# A helical minibinder against GD24865

Target, GD24865 from Neoptera (possibly a single domain of it): MPYGHTGVEMLLDRGNKHTYIQCIHQKLYHLTQGDYEEFASIVVAARAAFQITPEGNAQFKDWLQSIKRSKSCKKELWSQINAALQSNSK

Starting binder, 88 residues: DDDSDDSDDDSDILALVAKVVYLMQMVFEVIFGGSDGPEEVIKEIKRVIKIVKKKLSKNPNSRLLRKLLRVAKILLRIIQKDIKKRQQ

Folding the sequences together gives this model.
């Protein structure tokens, strides 16, 4: 099954309504500060998944920028995402 | 046919990668989508962890298997922490 690269692309939303991009937009609007840590943990998990493939770092950066550019991504949420990524820099 | 000994790790590893990506979607939907069945997702993550650990004992230098294990362990921690938070 050719899911090595395709699996990472499905995380980026190449045609699946339940991709992280759609799910993130749907949830960003309703997130409260109590949810920020869990959301940031999922971003860390996503980075780890993107890093499975050689293209993964660039794909993760593009995906992360799409989150940052969402008008539902508050500055406090973005700060927590960056903090989580720095704490899990491996 | 091809799956007997021919790159057995490669085809199994691709299936595991697809499974881990699928499980990441399921964890996200449990936490944020309100999907039921977190116990089934936990069971699947634990199964993947066992499989990846077994493959790592046979091929400990595999960066891909180590990365898969790391993702699976992160997912398990996230969903278990979410369940514990909900019980409060």
């Amino acid at each position: 099954m050719p899911y090595g690269h395709t699996g990472v692309e499905m995380l980026l939303d190449r045609g699946n309504k339940h991709t992280y991009i759609q799910c993130i937009h749907q949830k960003l609007y309703h997130l409260t500060q109590g949810d920020y840590e869990e959301f940031a943990s999922i971003v860390v998990a996503a980075r780890a998944a993107f890093q499975i493939t050689p293209e993964g770092n660039a794909q993760f950066k593009d995906w992360l920028q799409s989150i940052k550019r969402s008008k539902s991504c508050k500055k406090e949420l973005w700060s927590q995402i960056n903090a989580a990524l720095q704490s899990n820099s491996k | 046919d091809d799956d007997s000994d021919d790159s057995d790790d490669d085809s199994d590893i691709l299936a595991l990668v697809a499974k881990v990506v699928y499980l990441m979607q399921m964890v996200f939907e449990v936490i944020f989508g309100g999907s039921d069945g977190p116990e089934e997702v936990i069971k699947e993550i634990k199964r993947v962890i066992k499989i990846v650990k077994k493959k790592l004992s046979k091929n400990p230098n595999s960066r891909l298997l180590r990365k898969l294990l790391r993702v699976a362990k992160i997912l398990l921690r996230i969903i278990q922490k979410d369940i514990k938070k909900r019980q409060q």

The site was a mostly helical face of the target. Its nonpolar middle, around I42, A45, A46 and A49, was flanked by Y20, I52 and a charged edge formed by K27, E37 and E38. The binder met this face with helices 2 and 4. All structures and effects described here came from computation, and none was measured experimentally.

Each mutant was built on the running best and compared with it. Mutated positions always belong to the binder, and the residues they contacted belong to the target unless stated otherwise.

## Helix 2 and the nonpolar middle

The first mutant was V17→L + I31→V, both in helix 2. V17 had only grazed the target's I52, and I31 had rested against E38. Scored against the target, this variant showed a predicted loss in affinity and was dropped. L17 reached G7 and I52, and V31 still met E38, but the binder's D82 lost its contact with E38. These small shifts did not clearly explain the loss.

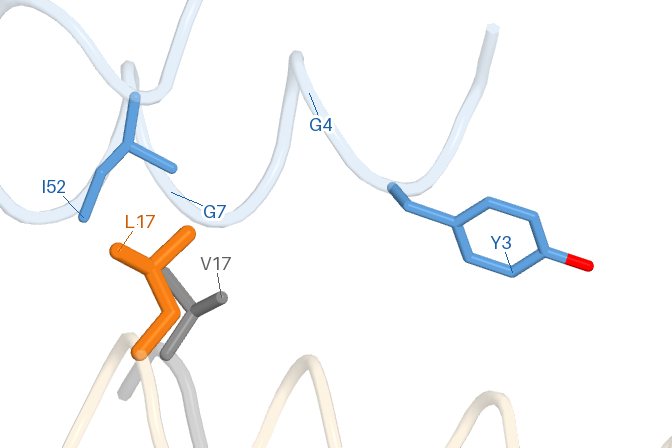
V17→L near the target's G7 and I52, with the old side chain in gray, the new one in orange and target residues in blue. Each close-up shows one of several predicted models, with close polar atoms joined by dashes; the discussion ignores those that don't recur across predictions.

M24→L + V71→A changed both contact helices. M24 in helix 2 had lain against Y20, A45, A46 and A49, and V71 in helix 4 against A48 and A49. Computationally, this binder compared favorably with the running best and replaced it. L24 kept Y20, A45 and A46, A71 kept A48, and both let go of A49. Shorter side chains may have let the helices settle closer to this alanine-rich surface, though neither mutation was tested alone.

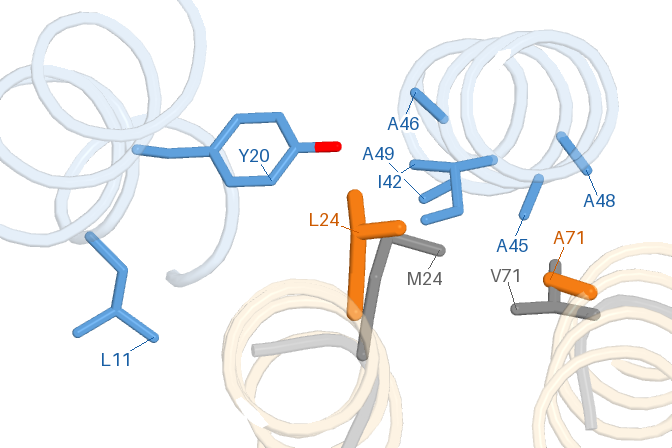
M24→L + V71→A with the target's Y20, A45, A46, A48 and A49.

In L24→I + R70→Y, the leucine had contacted Y20, A45 and A46, while R70 in helix 4 had brushed K90. Predicted binding went sharply down, and the mutant was discarded. It could not be placed reliably on the target, so its contacts were unknown. Isoleucine branches closer to the backbone than leucine and may have fitted poorly, but the tyrosine could also have contributed.

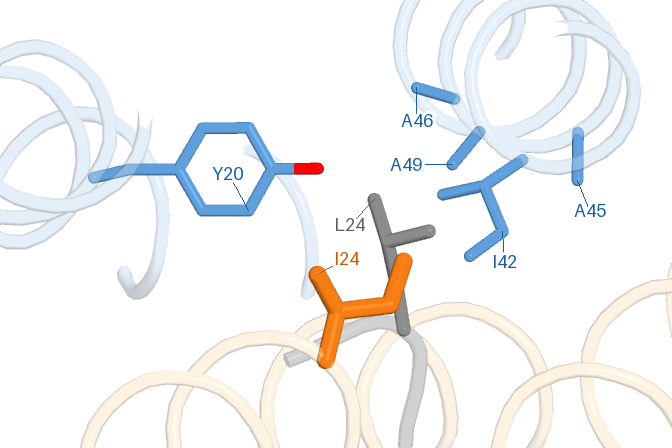
L24→I with the target's Y20, I42, A45, A46 and A49.

L24→Q + K85→G replaced the same leucine along with a helix 4 lysine that had hydrogen-bonded to the backbone of G34. Computed affinity decreased greatly relative to the running best, which stayed in place. No trustworthy binding arrangement emerged. Glutamine would put a polar amide on a nonpolar patch, while glycine would remove the hydrogen bond and could loosen the helix.

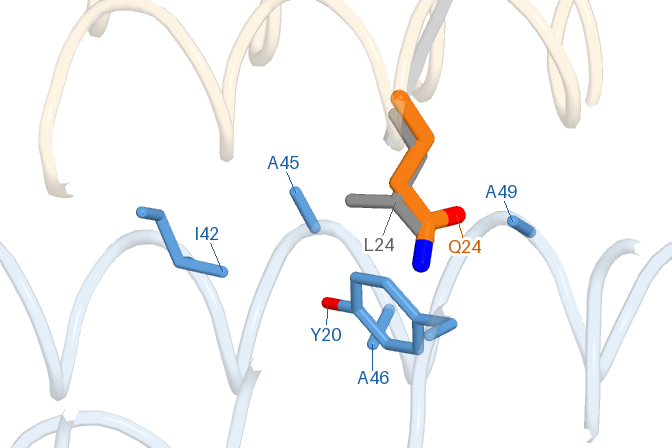
L24→Q, laid onto the earlier design's pose, with the target's Y20, I42, A45 and A46.

L24→S + Q25→V altered neighbors in helix 2, where L24 had covered Y20, A45 and A46 and Q25 had leaned on Y20. The variant showed a large predicted loss in affinity and was set aside. Its position on the target was again uncertain. Small, polar serine probably left the patch unfilled, although the valine's share could not be separated.

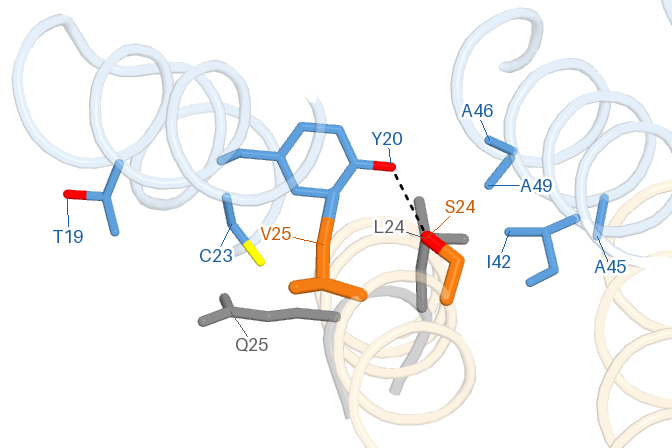
L24→S + Q25→V with the target's Y20, C23, A45 and A46.

V21→F was a single mutation in helix 2, at a valine that had touched V8 and L12. In the model it bound far more favorably and became the running best. F21 lay against K17, Y20, A49 and F50, while the binder's V17 lost contact with the target's V8. The gain belonged to this mutation alone, probably because the ring filled a hydrophobic recess beyond valine's reach.

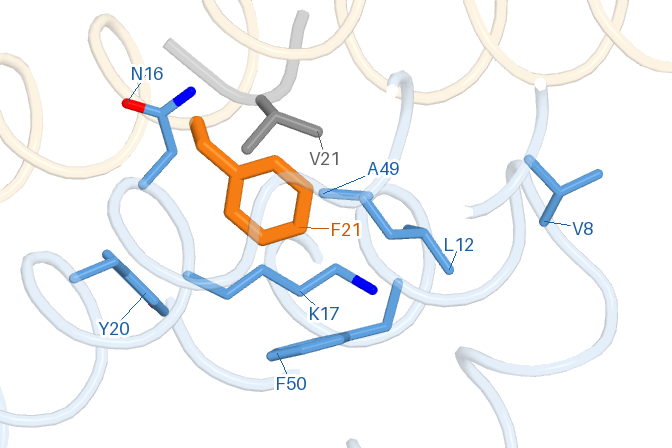
V21→F with the target's V8, L12, K17, Y20, A49 and F50.

L24→Q + K85→Y followed. L24 still sat against Y20, A45 and A46, and K85 now only skimmed E38. Predicted binding fell steeply, so the mutant was not kept. Even with F21 present, no dependable pose was found. Every replacement of L24 had accompanied a large loss, whatever the partner mutation. That suggested a need for a nonpolar side chain of the right shape, although no mutant isolated the position.

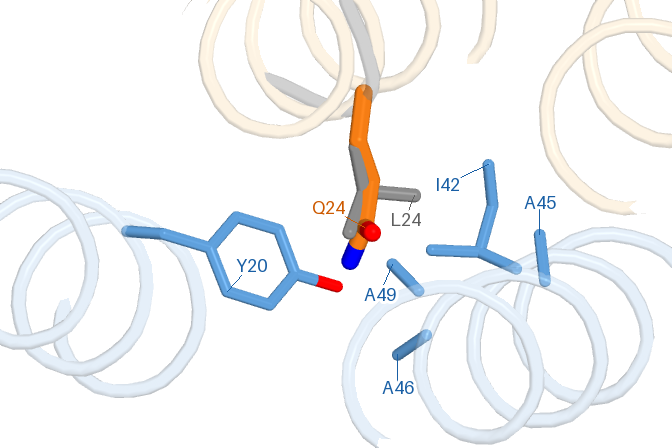
L24→Q, superimposed on the earlier design's pose, with the target's Y20, A45, A46 and A49.

## Around the target's Y20, K27 and E38

Q25→Y + D82→H changed a helix 2 glutamine that had lightly touched T19 and Y20, and a helix 4 aspartate that had sat near the like charge of E38. Computed affinity increased, and both mutations were carried forward. Y25 rested against Y20 and C23, while H82 touched E38 and hydrogen-bonded to it. The broader aromatic contact, the relief of charge repulsion or both could have accounted for the gain.

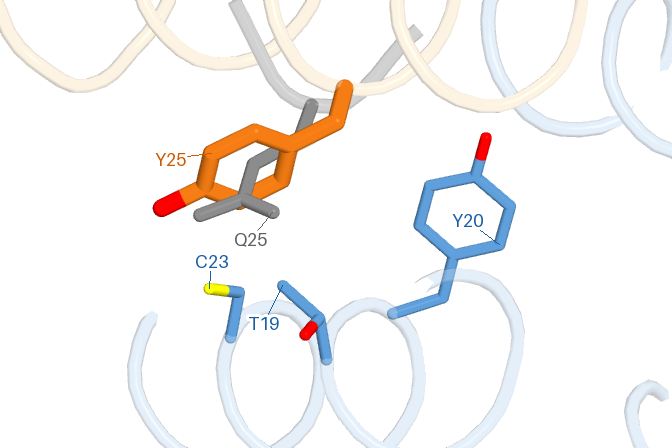
Q25→Y with the target's T19, Y20 and C23.

I13→E + F28→A lay in helix 2. I13 had made no lasting contact, whereas F28 had spanned C23, I24, K27, F39 and I42. The variant gave a predicted gain in affinity and became the running best. E13 stayed off the target, and A28 only grazed I24, K27 and I42.

The effects spread along the binder. Its E29 gained a salt bridge to the target's K27, and its F21 exchanged contact with Y20 for I21. Its F32 lost a backbone hydrogen bond to K27, and its R70 no longer sat near the like charge of R47. Removing the bulky ring may have let the helix reseat, though a contribution from E13 could not be excluded.

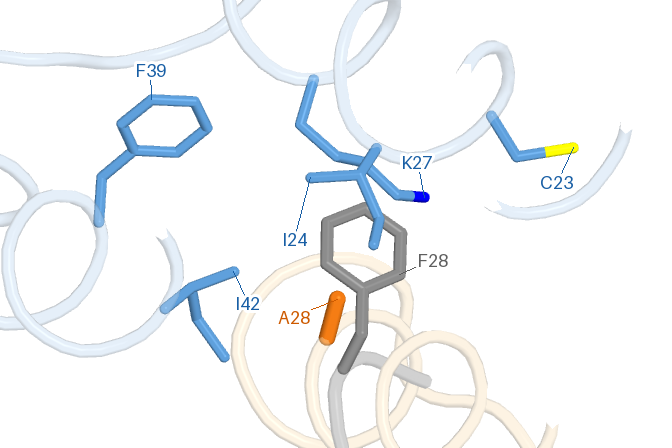
F28→A with the target's C23, I24, K27, F39 and I42.

In A18→D + K67→R, the helix 2 alanine had skimmed L11 and Y20, and the helix 4 lysine had rested on I52. Computationally, the mutant bound comparably to the running best and was not adopted. D18 made faint contacts with R14 through K17 and with Y20. R67 kept I52 and hydrogen-bonded to the backbone of Q51. These polar contacts were probably too exposed to water to add much.

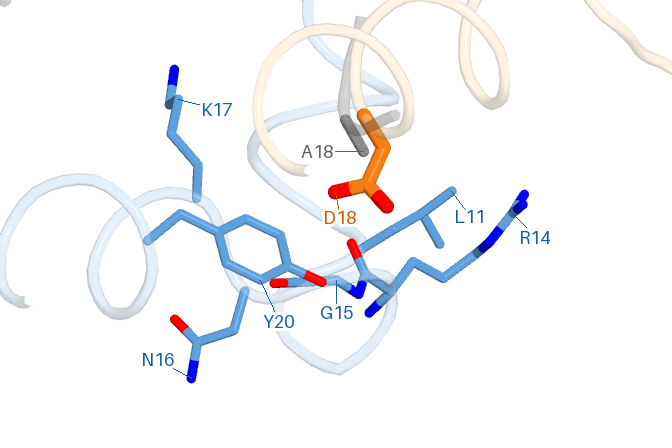
A18→D with the target's L11, R14, K17 and Y20.

## The I52 side and outlying positions

D3→A + P38→A changed residues in binder helices 1 and 3, neither in regular contact with the target. Predicted binding stayed put, as did the running best. Both alanines also remained clear of the target, which likely explained the result.

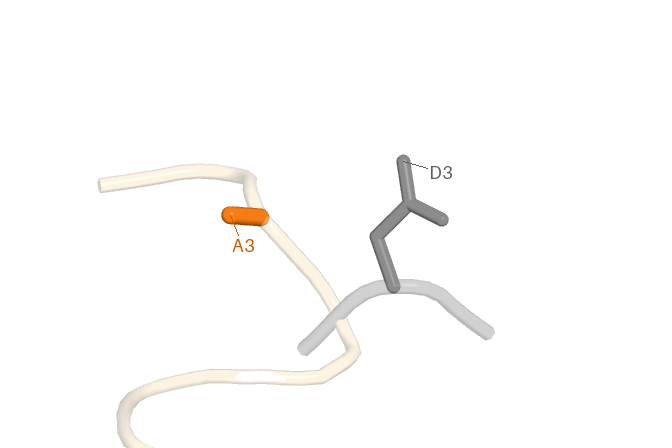
D3→A, with the old binder laid onto the new pose and no target residue close enough to draw.

R70→H replaced a helix 4 arginine that had just reached Q51. Modelled affinity roughly matched the running best, and the mutation was left out. H70 hydrogen-bonded to the backbone of K90, the target's last residue. A bond to a chain end, which is often mobile, may have been worth little.

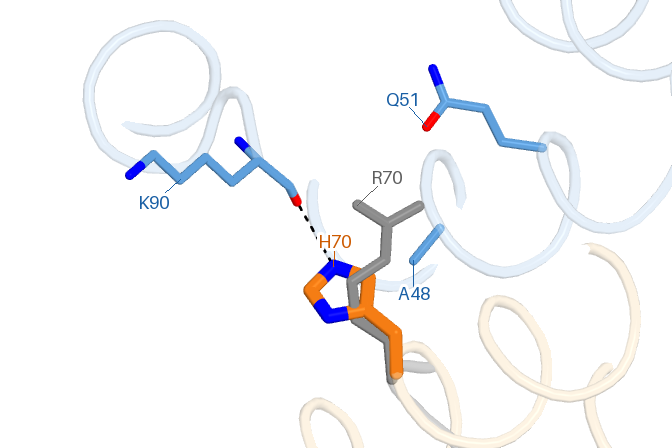
R70→H with the target's A48, Q51 and K90.

In V17→T + V41→T, V17 had lain against I52, while V41 in helix 3 had been away from the interface. The variant showed essentially no predicted change in affinity and was not retained. T17 held the I52 contact, probably because threonine closely resembles valine in shape, and T41 stayed off the target.

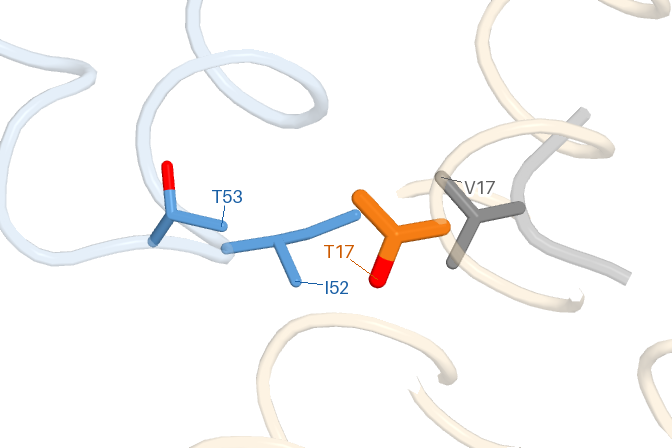
V17→T with the target's I52 and T53.

D1→S + D3→A removed acidic side chains from the binder's N-terminus, where neither had engaged the target. In the calculations this binder performed comparably to the running best, which was kept. The new residues made no stable contacts either, suggesting that these charges mattered little.

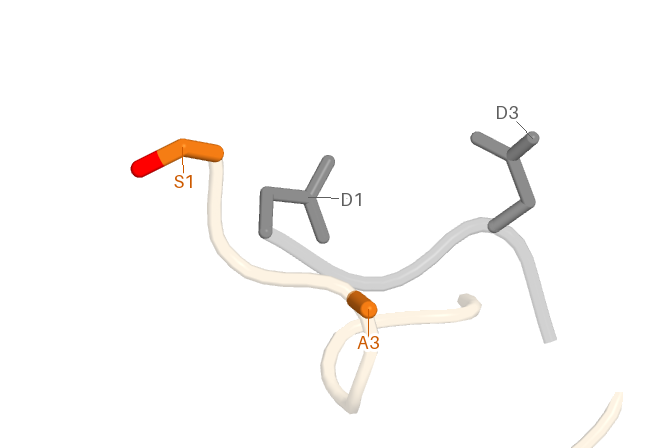
D1→S + D3→A, with no target residue near enough to show.

S62→D altered a loop residue just before helix 4 that had no persistent partner on the target. Computed binding held level, and the serine was retained. D62 also found no partner, so its charge was presumably too remote to matter.

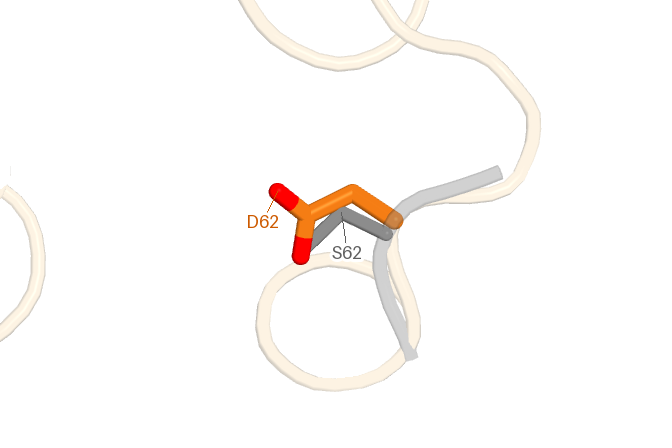
S62→D, with no target residue within drawing range.

L64→I + K67→R changed helix 4 residues that had both leaned on I52. Predicted affinity was about that of the running best, and neither mutation was taken up. I64 only brushed I52, while R67 maintained the contact, probably through the nonpolar stem that arginine shares with lysine.

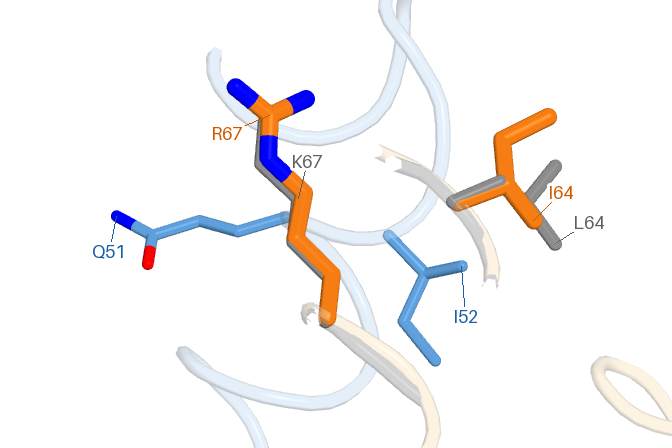
L64→I + K67→R with the target's Q51 and I52.

In L68→T + Q87→N, both in helix 4, L68 had pressed against I52 and Q87 had been clear of the target. The variant brought no appreciable change in predicted affinity and was passed over. T68 retained only a light touch on I52, and N87 made no regular contact. The other binder residues around I52 may have made L68 dispensable.

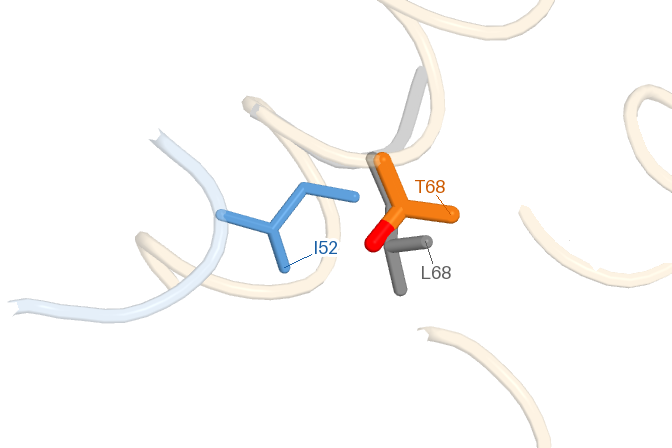
L68→T with the target's I52.

## The aromatic residues of helix 2

L14→K + Y22→W replaced a leucine that had grazed L12 and a tyrosine that had rested against Y20. Computationally, the mutant bound about as well as the running best, which stood. K14 drifted out of contact, and W22 still met Y20. The larger ring found no additional partner and apparently offered no advantage.

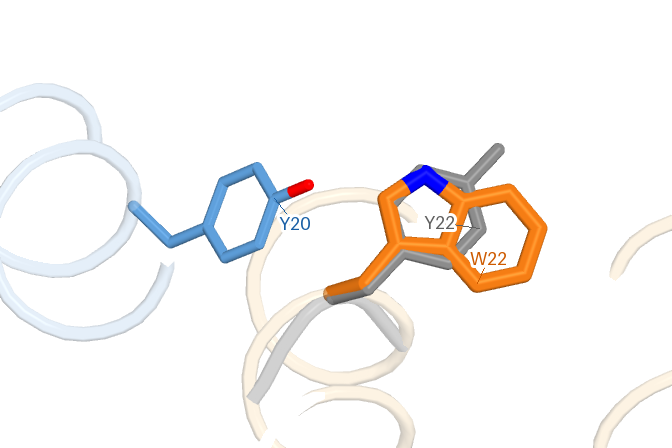
Y22→W with the target's Y20.

In Y25→F + F32→H, Y25 had contacted Y20 and C23, and F32 had contacted K27, L31, D35, E38 and F39. Predicted binding stayed about level, and the mutant was not carried forward. Both new rings kept those partners, and H32 added a hydrogen bond to the backbone of F39. Elsewhere, the binder's A28 settled against I42 and its K67 hydrogen-bonded to the backbone of Q51. Ring shape seemed to matter more here than polar groups.

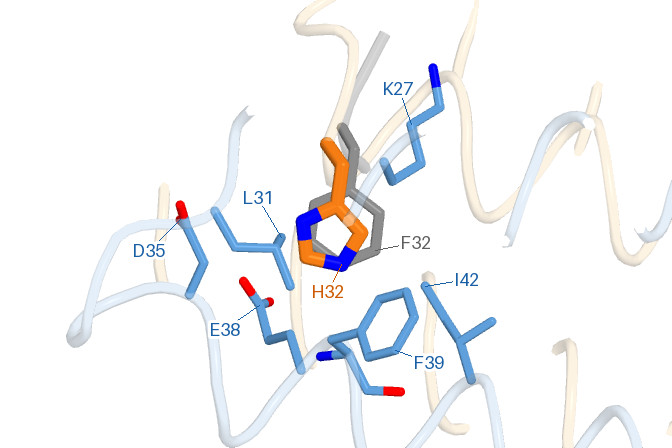
F32→H with the target's K27, L31, D35, E38 and F39.

## What the target favors

The overall best design carried I13→E + V21→F + M24→L + Q25→Y + F28→A + V71→A + D82→H. Its interface was confidently modelled, and it was predicted to bind far better than the start.

Final binder: DDDSDDSDDDSDELALVAKVFYLLYMVAEVIFGGSDGPEEVIKEIKRVIKIVKKKLSKNPNSRLLRKLLRAAKILLRIIQKHIKKRQQ

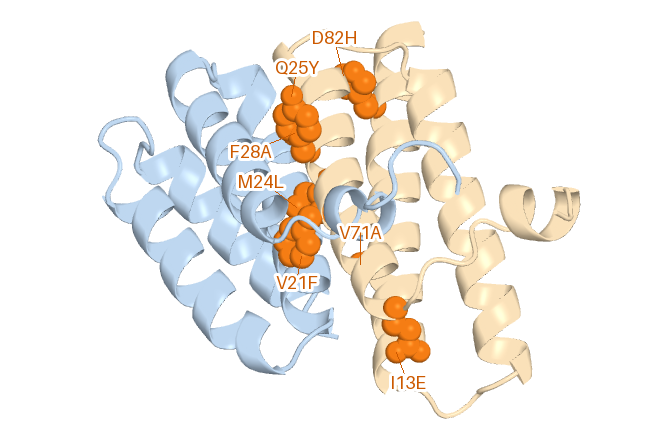
The whole final complex, with the target in pale blue, the binder in pale orange and side chains that differ from the start as orange spheres.

The predictions favored a nonpolar core built on helix 2. The clearest preference was phenylalanine at binder position 21, against the target's K17, I21, A49 and F50. Leucine at binder position 24 suited the target's I24, A45 and A46. Rings at binder positions 25 and 32 covered the target's Y20 and C23 and the surface around its F39, with some freedom in ring type. Alanine was favored at binder positions 28 and 71, in each case as part of a paired change.

At the charged edge, the favored design set the binder's E29 against the target's K27, its K81 against E37, and its H82 and K85 against E38. Contacts around the target's I52 tolerated modest substitutions, and extra peripheral hydrogen bonds brought no clear benefit. The predictions argued most strongly against polar or β-branched residues at binder position 24, and more tentatively against bulk at 28 or an acid facing the target's E38.